# Substitutions in a minibinder against UPF0102 protein HNQ39_003047

The target is UPF0102 protein HNQ39_003047 from Armatimonas.

Target sequence: MSSTRAVGTLGEEAAVAFLERRGLRLVDTNVQFGPKSGLKGELDIIAWDDDTLAFIEVKTRHGRPGRVAPSENITPAKRRQLALLAHTYAARHGLLESDDLSLRFDVVSVFLGDDNTVLAVHHTKGAFIDGD

Starting binder: SYLNRMLQEVRKASLRMKDKDEATAFLGAFEELDEALEDLIERSPELSNEEVEREHERIRERFKRKYPQFYDWFKDRLAGFLRWLLRRR

A model of the two together, with the target as the first chain:
Amino acid sequence: MSSTRAVGTLGEEAAVAFLERRGLRLVDTNVQFGPKSGLKGELDIIAWDDDTLAFIEVKTRHGRPGRVAPSENITPAKRRQLALLAHTYAARHGLLESDDLSLRFDVVSVFLGDDNTVLAVHHTKGAFIDGD
Amino acid sequence: SYLNRMLQEVRKASLRMKDKDEATAFLGAFEELDEALEDLIERSPELSNEEVEREHERIRERFKRKYPQFYDWFKDRLAGFLRWLLRRR
Repeated sequence: MSSTRAVGTLGEEAAVAFLERRGLRLVDTNVQFGPKSGLKGELDIIAWDDDTLAFIEVKTRHGRPGRVAPSENITPAKRRQLALLAHTYAARHGLLESDDLSLRFDVVSVFLGDDNTVLAVHHTKGAFIDGD
Repeated sequence: SYLNRMLQEVRKASLRMKDKDEATAFLGAFEELDEALEDLIERSPELSNEEVEREHERIRERFKRKYPQFYDWFKDRLAGFLRWLLRRR
């Protein structure tokens, strides 16, 4: 079986391919701010969905969608972490016009078979709202 | 929720900081604090008031020691968090 790291890479690659086929325009992937920044997490996928900048978390799992329990909601602390990372990214790239930026946060779930083939990809737009 | 409001205040304060590295470090300090405080929220139903106060004090002391440059901004908000948490019980 592939390592957990290799499985995560497969999921992220499948998510990017799926999103691009759906017409989203990839901006960046696997964005980290470095250990000296103090920010520990990473942004998995950043993409334009028409005029909306989406920050997309990728969840990879084995099994078919109907046989696996629904994905757990992203925890409140994880939501706040993602919001901090997205805020930092937008600030550094000159995307903030005001401190009232509304950020869209999506989840892409990638379902793999035992042989790591992609069985399904599910994209939840607006899985949570900044400040929820 | 208390932490969501603190997040919005932290984001606004960071935008007013002229040093971008300091602003990012400030956000990172909140990220670490938020993780610890959220863990306390999750455990608090199983804790007495005294245990919650003790855990909160440990979090405050660790934060002050690690981020002395940011502690003044957070100290009253940390006291408010404790009051908010104990009132919910």

All structures and outcomes here come from structure prediction, and none has been tested experimentally.

## Helix 2 and the neighbouring target surface

With glutamine in place of the binder's Ala25, predicted binding appears unchanged. Alanine only grazes the target's Ser37, and the longer glutamine brushes Lys36 as well without engaging either firmly. The starting design remains the parent.

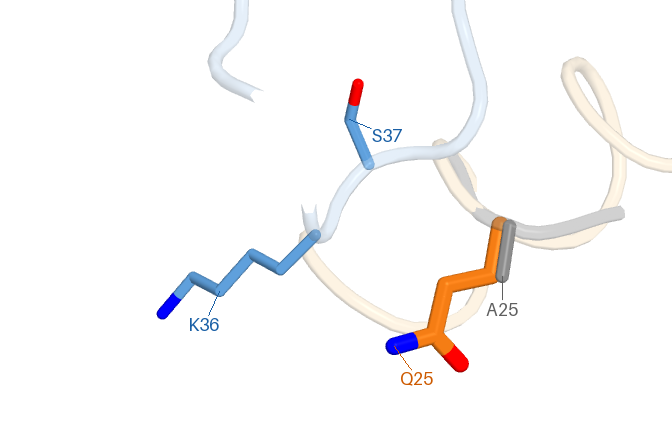
Glutamine in place of Ala25 near the target's Lys36 and Ser37, with the old side chain gray, the new one orange and target residues blue. Each close-up shows one of several predicted models, with close polar atoms joined by dashes; the discussion ignores those that don't recur across predictions.

Judged against the parent, glutamine in place of Glu31 improves predicted binding. Both side chains lie against the target's Leu39, Lys40 and Leu84 and hydrogen-bond to the Lys40 backbone, although glutamine gives up a hydrogen bond to Gln81. A neutral amide is probably cheaper than a carboxylate to tuck between the leucines, and it can donate as well as accept hydrogen bonds. This mutant becomes the parent.

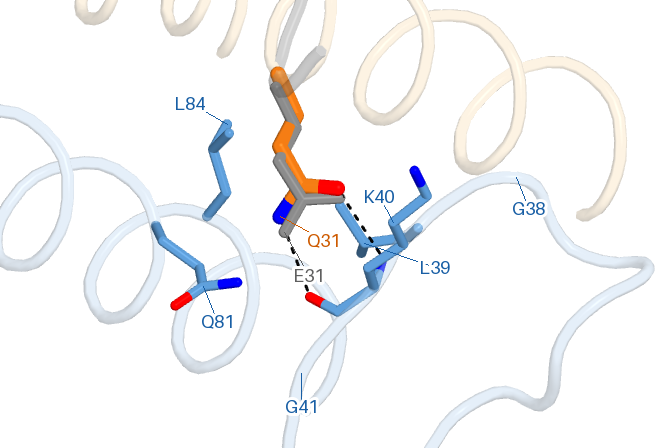
Glutamine in place of Glu31, with the target's Leu39, Lys40, Gln81 and Leu84.

Tryptophans in place of both Thr24 and Leu27 severely compromise predicted affinity. In the parent, Thr24 rests against the target's Ser37 and Leu39 and hydrogen-bonds to Arg92, while Leu27 meets Leu84. The mutant cannot be placed reliably on the target, so there are no new contacts to read. Crowding is plausible, but either ring could be responsible.

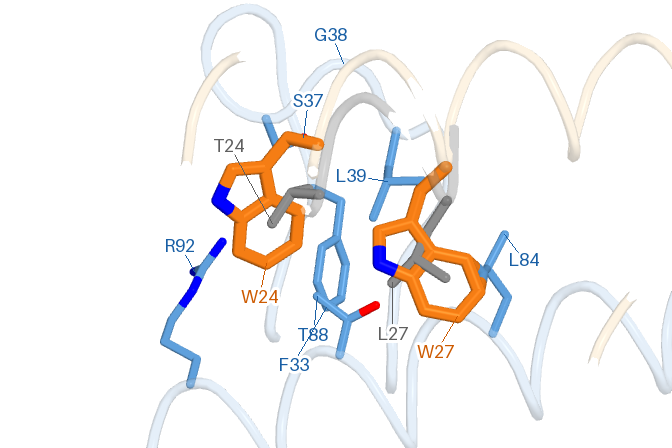
Tryptophans in place of Thr24 and Leu27, with the target's Ser37, Leu39, Leu84 and Arg92.

## Along the target helix bearing Arg80 and His87

When asparagine is introduced in place of the parent's Asp34, modelled binding weakens. Aspartate lies against the target's Arg80 and forms a salt bridge with it. Asparagine stays alongside, hydrogen-bonding to Arg80 and the Ala77 backbone. Since the side chains are nearly the same shape, the likely loss is the charge, which neutral hydrogen bonds do not seem to replace.

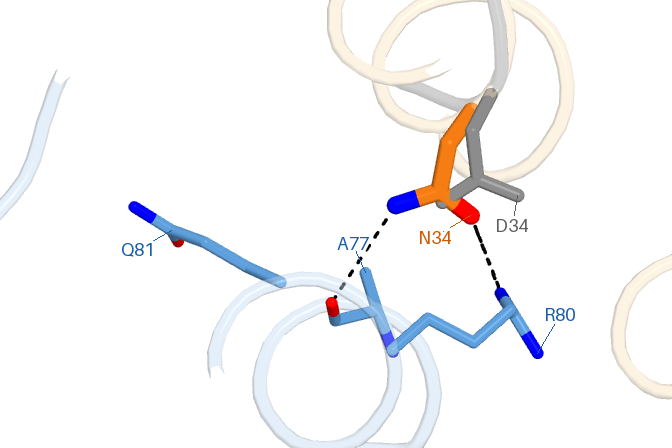
Asparagine in place of Asp34, with the target's Ala77, Arg80 and Gln81.

The mutant with proline in place of Leu15 is expected to bind more loosely than the parent. Leucine leans on the target's His87, whereas proline makes no consistent contact. The binder also loses Ser14's hydrogen bond to His87 and Phe30's contact with Leu84. Proline lacks a backbone NH, so it may distort helix 1 as well as removing nonpolar surface.

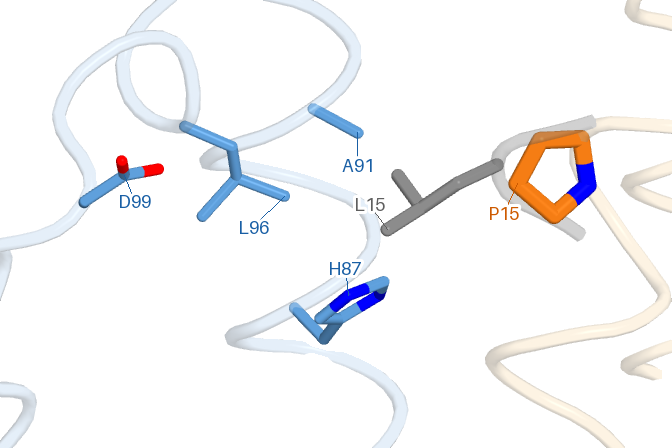
Proline in place of Leu15, with the target's His87, Ala91 and Leu96.

Predicted binding also looks reduced with glutamate in place of Leu7. Like leucine, glutamate lies against the target's Arg80 and Leu84, but it forms no salt bridge with the arginine. The binder's Arg11 trades its His87 hydrogen bond for contact with Leu84, and Leu27 loses touch with Leu84. I read this as the cost of putting an unpaired charge in a nonpolar patch.

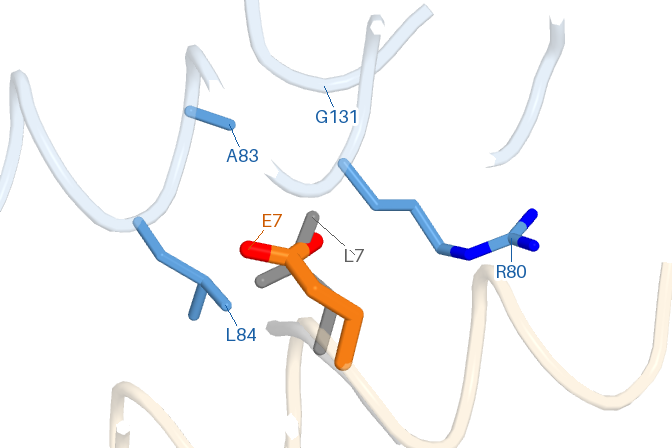
Glutamate in place of Leu7, with the target's Arg80, Ala83 and Leu84.

Relative to the parent, tyrosine in place of Asp34 greatly diminishes predicted binding. No trustworthy bound arrangement emerges. Tyrosine removes the charge that pairs with the target's Arg80, as asparagine does, and its bulk may explain why the penalty is so much larger.

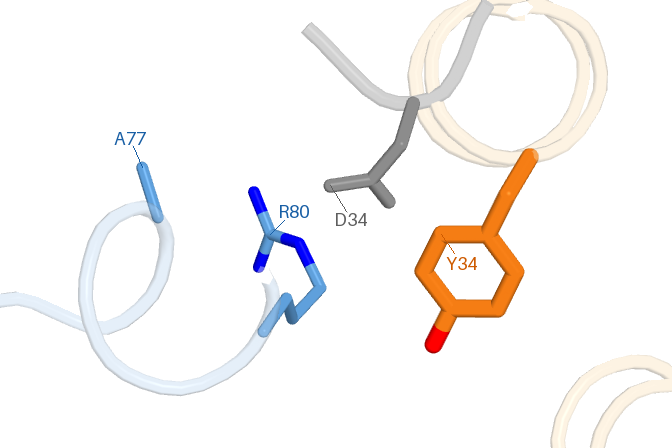
Tyrosine in place of Asp34, with the target's Ala77 and Arg80.

Glutamine in place of Glu38 spares the predicted affinity. Contact with the target's Ala77 persists, and the salt bridge to Arg80 becomes a hydrogen bond. Thus two binder acids a helical turn apart share the same arginine, yet only position 34 appears to need its charge. The parent keeps Glu38.

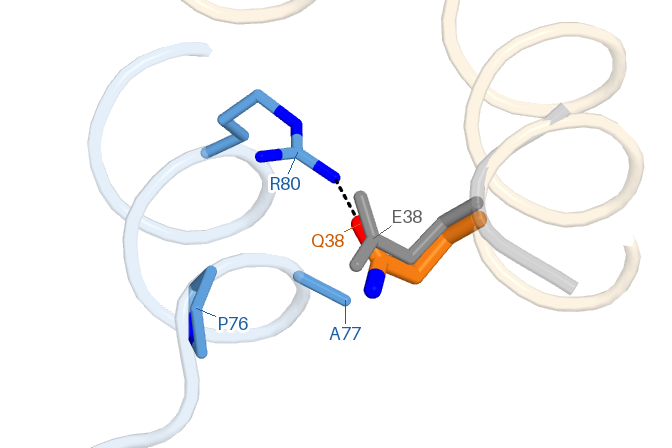
Glutamine in place of Glu38, with the target's Pro76, Ala77 and Arg80.

When the parent receives histidine in place of Arg11 together with threonine in place of Leu15, computed binding weakens. Arginine lies along the target's His87, hydrogen-bonds to it and forms a salt bridge with Asp130. Histidine touches Leu84 and His87 but makes neither polar link, and the shorter threonine scarcely reaches His87. Thinner coverage at position 15 would fit the proline result, although this mutant cannot separate the two substitutions.

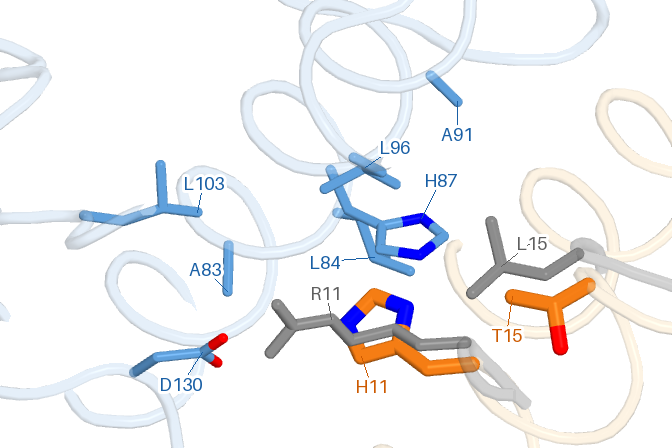
Histidine in place of Arg11 and threonine in place of Leu15, with the target's Leu84, His87 and Asp130.

## The binder's N-terminus and the rim of the site

The mutant with valine in place of Leu3 is predicted to bind far more loosely than the parent. Both side chains rest against the target's Arg80, so the contacts do not explain the size of the drop. Valine is shorter and branches at its beta carbon, which could impair the fit or the stability of the helix.

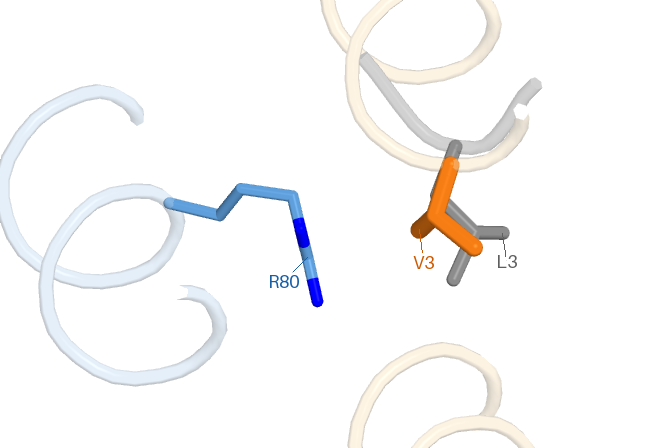
Valine in place of Leu3, with the target's Arg80.

With isoleucine in place of Leu3, predicted binding again falls steeply. Contact with the target's Arg80 survives, while the binder's Arg11 loses its hydrogen bond to His87. Isoleucine is as large as leucine, so size alone cannot account for both mutants. Their shared beta branch is the better suspect, perhaps because it changes how the start of helix 1 sits.

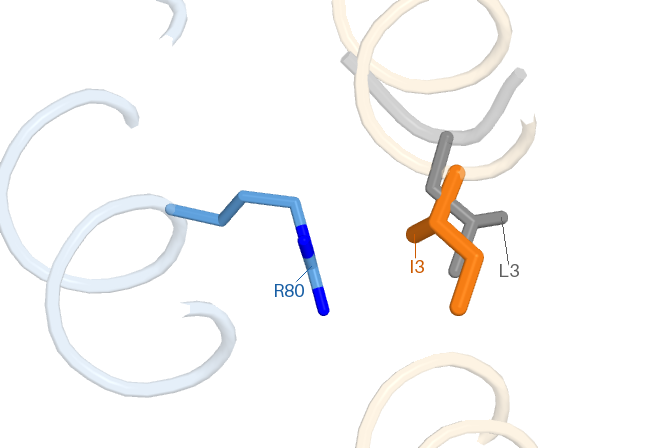
Isoleucine in place of Leu3, with the target's Arg80.

Compared with the parent, tyrosine in place of Ala25 diminishes modelled binding. Alanine's glancing contact with the target's Ser37 goes, and the ring finds no lasting partner. The binder's Thr24 also comes away from Ser37 and Leu39, and Asn4 loses its hydrogen bond to Arg80. Because flexible glutamine is tolerated here, I suspect the rigid ring shifts the binder on the target.

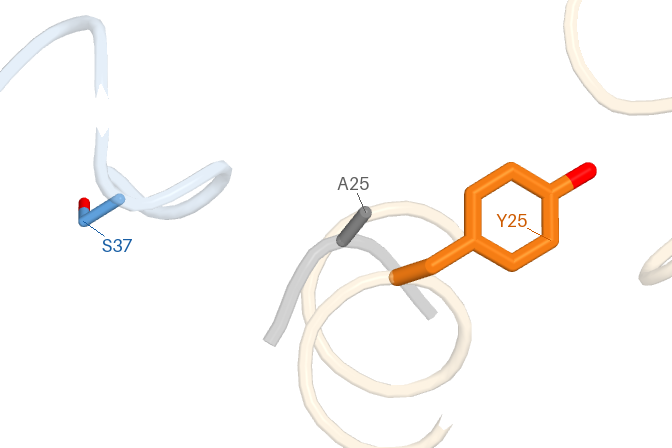
Tyrosine in place of Ala25, with the target's Ser37.

## Facing Arg80, Leu84 and His87

Phenylalanine in place of Arg11, combined with glutamate in place of Lys20, leaves predicted affinity about where it was. The ring gives up arginine's polar links and settles against the target's Ala83, Leu84 and His87. Glu20 just reaches the target's Arg92, where lysine had no regular partner. Nonpolar contact may compensate at position 11, or the substitutions may offset each other. Neither is carried forward.

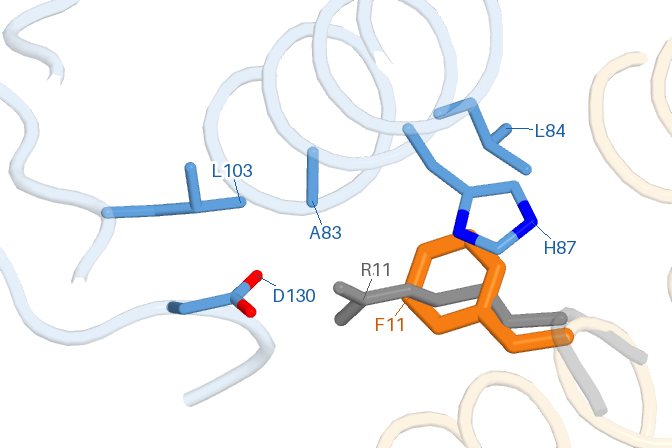
Phenylalanine in place of Arg11, with the target's Ala83, Leu84, His87 and Asp130.

When glutamate alone is introduced in place of Arg11, computed binding is essentially unchanged, and the parent stays. Glutamate lies against the target's His87, without the hydrogen bond or the Asp130 salt bridge. If even charge reversal is tolerated, those polar links probably give little net benefit. This also makes Thr15 the likelier liability in the His11–Thr15 mutant, though it does not prove it.

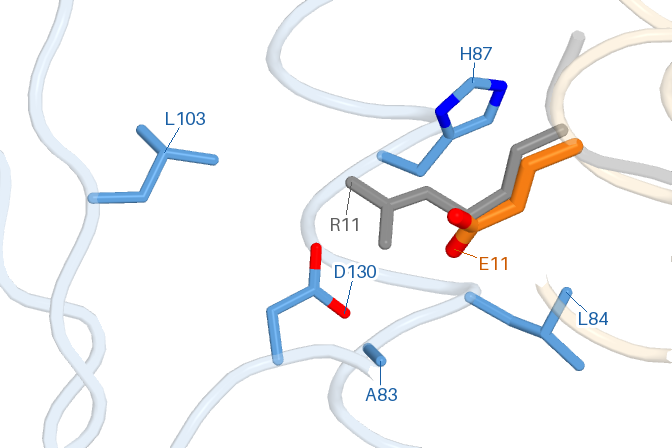
Glutamate in place of Arg11, with the target's Leu84, His87 and Asp130.

The mutant with glutamine in place of Asp34 is expected to bind less tightly than the parent. Glutamine still touches the target's Arg80, but the salt bridge is gone. Elsewhere, the binder's Leu27 gains contact with Thr88 and Thr24 loses Leu39. Asparagine, tyrosine and glutamine all lack aspartate's charge and all fare worse, which points to the ion pair.

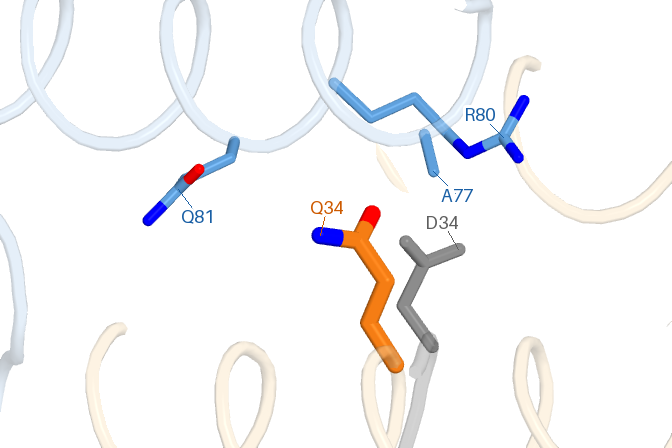
Glutamine in place of Asp34, with the target's Ala77, Arg80 and Gln81.

With aspartate in place of Asn4 and leucine in place of Arg11, predicted binding appears improved. At position 4, a hydrogen bond to the target's Arg80 becomes a salt bridge. Leu11 keeps contact with His87 while dropping arginine's polar links. A further acid at Arg80 and a helix-friendly nonpolar residue on His87 both make chemical sense, but neither is tested alone, so the gain belongs to the pair. This mutant becomes the parent.

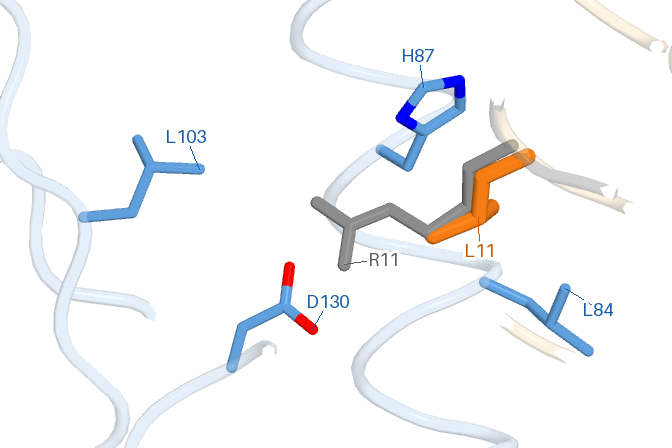
Leucine in place of Arg11, with the target's Leu84, His87 and Asp130.

Judged against this parent, asparagine in place of Asp4 with tryptophan in place of Leu7 greatly diminishes predicted binding. Position 4 returns to a hydrogen bond with the target's Arg80. Tryptophan keeps leucine's contacts with Arg80 and Leu84, extends to Ala83, Asp130 and Gly131, and hydrogen-bonds to the Arg80 backbone. Meanwhile, the binder's Ser14 and Leu15 lose His87, and Gln31 loses Leu84. The ring may gain its contacts by prying its neighbours away, though the lost salt bridge could also contribute.

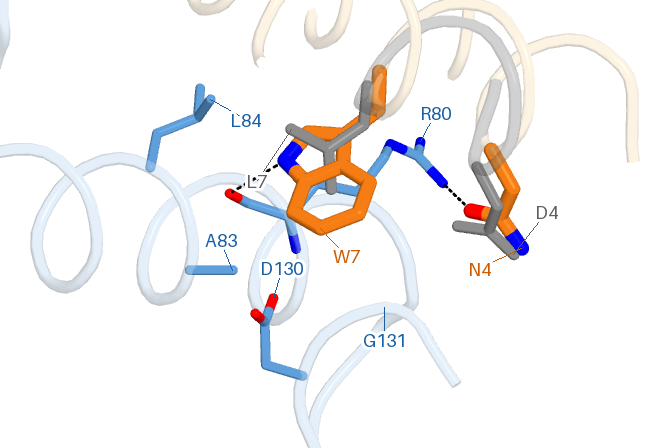
Tryptophan in place of Leu7 and asparagine in place of Asp4, with the target's Arg80, Ala83, Leu84 and Asp130.

Methionine in place of Leu11, together with valine in place of Leu27, preserves the predicted affinity. Met11 stays against the target's His87 and adds a hydrogen bond involving the backbone, while Val27 retains Leu84 and picks up Leu39. The binder's Lys20 gains a backbone hydrogen bond to the target's Arg92, and Asp21 a salt bridge to it, but Thr24 loses Ser37. These rearrangements bring no clear net benefit, and the parent stands.

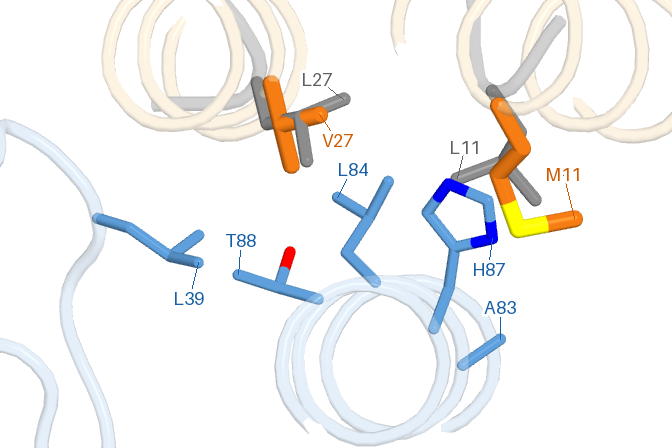
Valine in place of Leu27 and methionine in place of Leu11, with the target's Leu39, Leu84 and His87.

## The resulting complex

The best design carries aspartate in place of Asn4, leucine in place of Arg11 and glutamine in place of Glu31. It is predicted to bind far better than the starting design, and its interface is modelled with confidence.

Final binder: SYLDRMLQEVLKASLRMKDKDEATAFLGAFQELDEALEDLIERSPELSNEEVEREHERIRERFKRKYPQFYDWFKDRLAGFLRWLLRRR

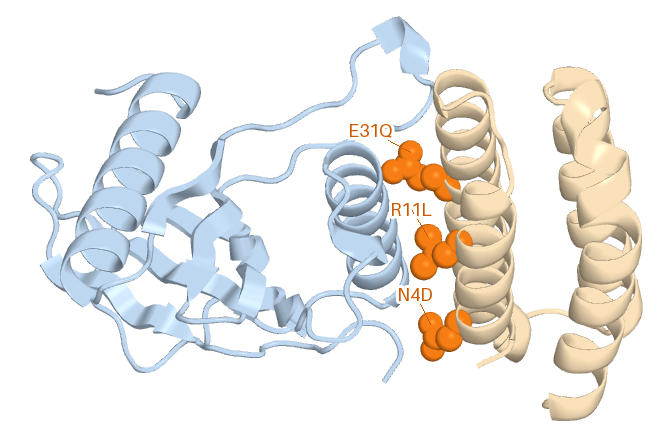
The whole final complex, with the target pale blue, the binder pale orange and the side chains that differ from the start as orange spheres.

## What this target asks of a binder

The predictions favor a binder that surrounds the target's Arg80 with acids and leucines. The binder's Asp34 supplies the clearest charge requirement. Asp4 is favored in combination with Leu11, while position 38 accepts an acid or an amide. Leu3 and Leu7 provide the nonpolar contact, and position 3 disfavors even valine and isoleucine.

Around the target's Leu84, the models favor uncharged side chains: the binder's Leu7, Leu27 and Gln31, with the untested Phe30 alongside. Gln31 also holds the backbone of the target's Lys40. Valine is tolerated at position 27, at least with Met11.

At the target's His87, the preferred arrangement has the binder's Leu11 and Leu15 against the ring and Ser14 hydrogen-bonded to it. Position 11 is permissive and does not appear to need a salt bridge to Asp130, whereas both mutants that replace Leu15 lose ground.

The predictions argue against neutralizing the binder's Asp34, putting an acid at position 7 or placing proline at 15. They also disfavor large aromatics at 25 and 34, and warn against tryptophan at 7, 24 and 27, although those appear only in double mutants. Modest side chains that preserve their neighbours' contacts are the better prospect.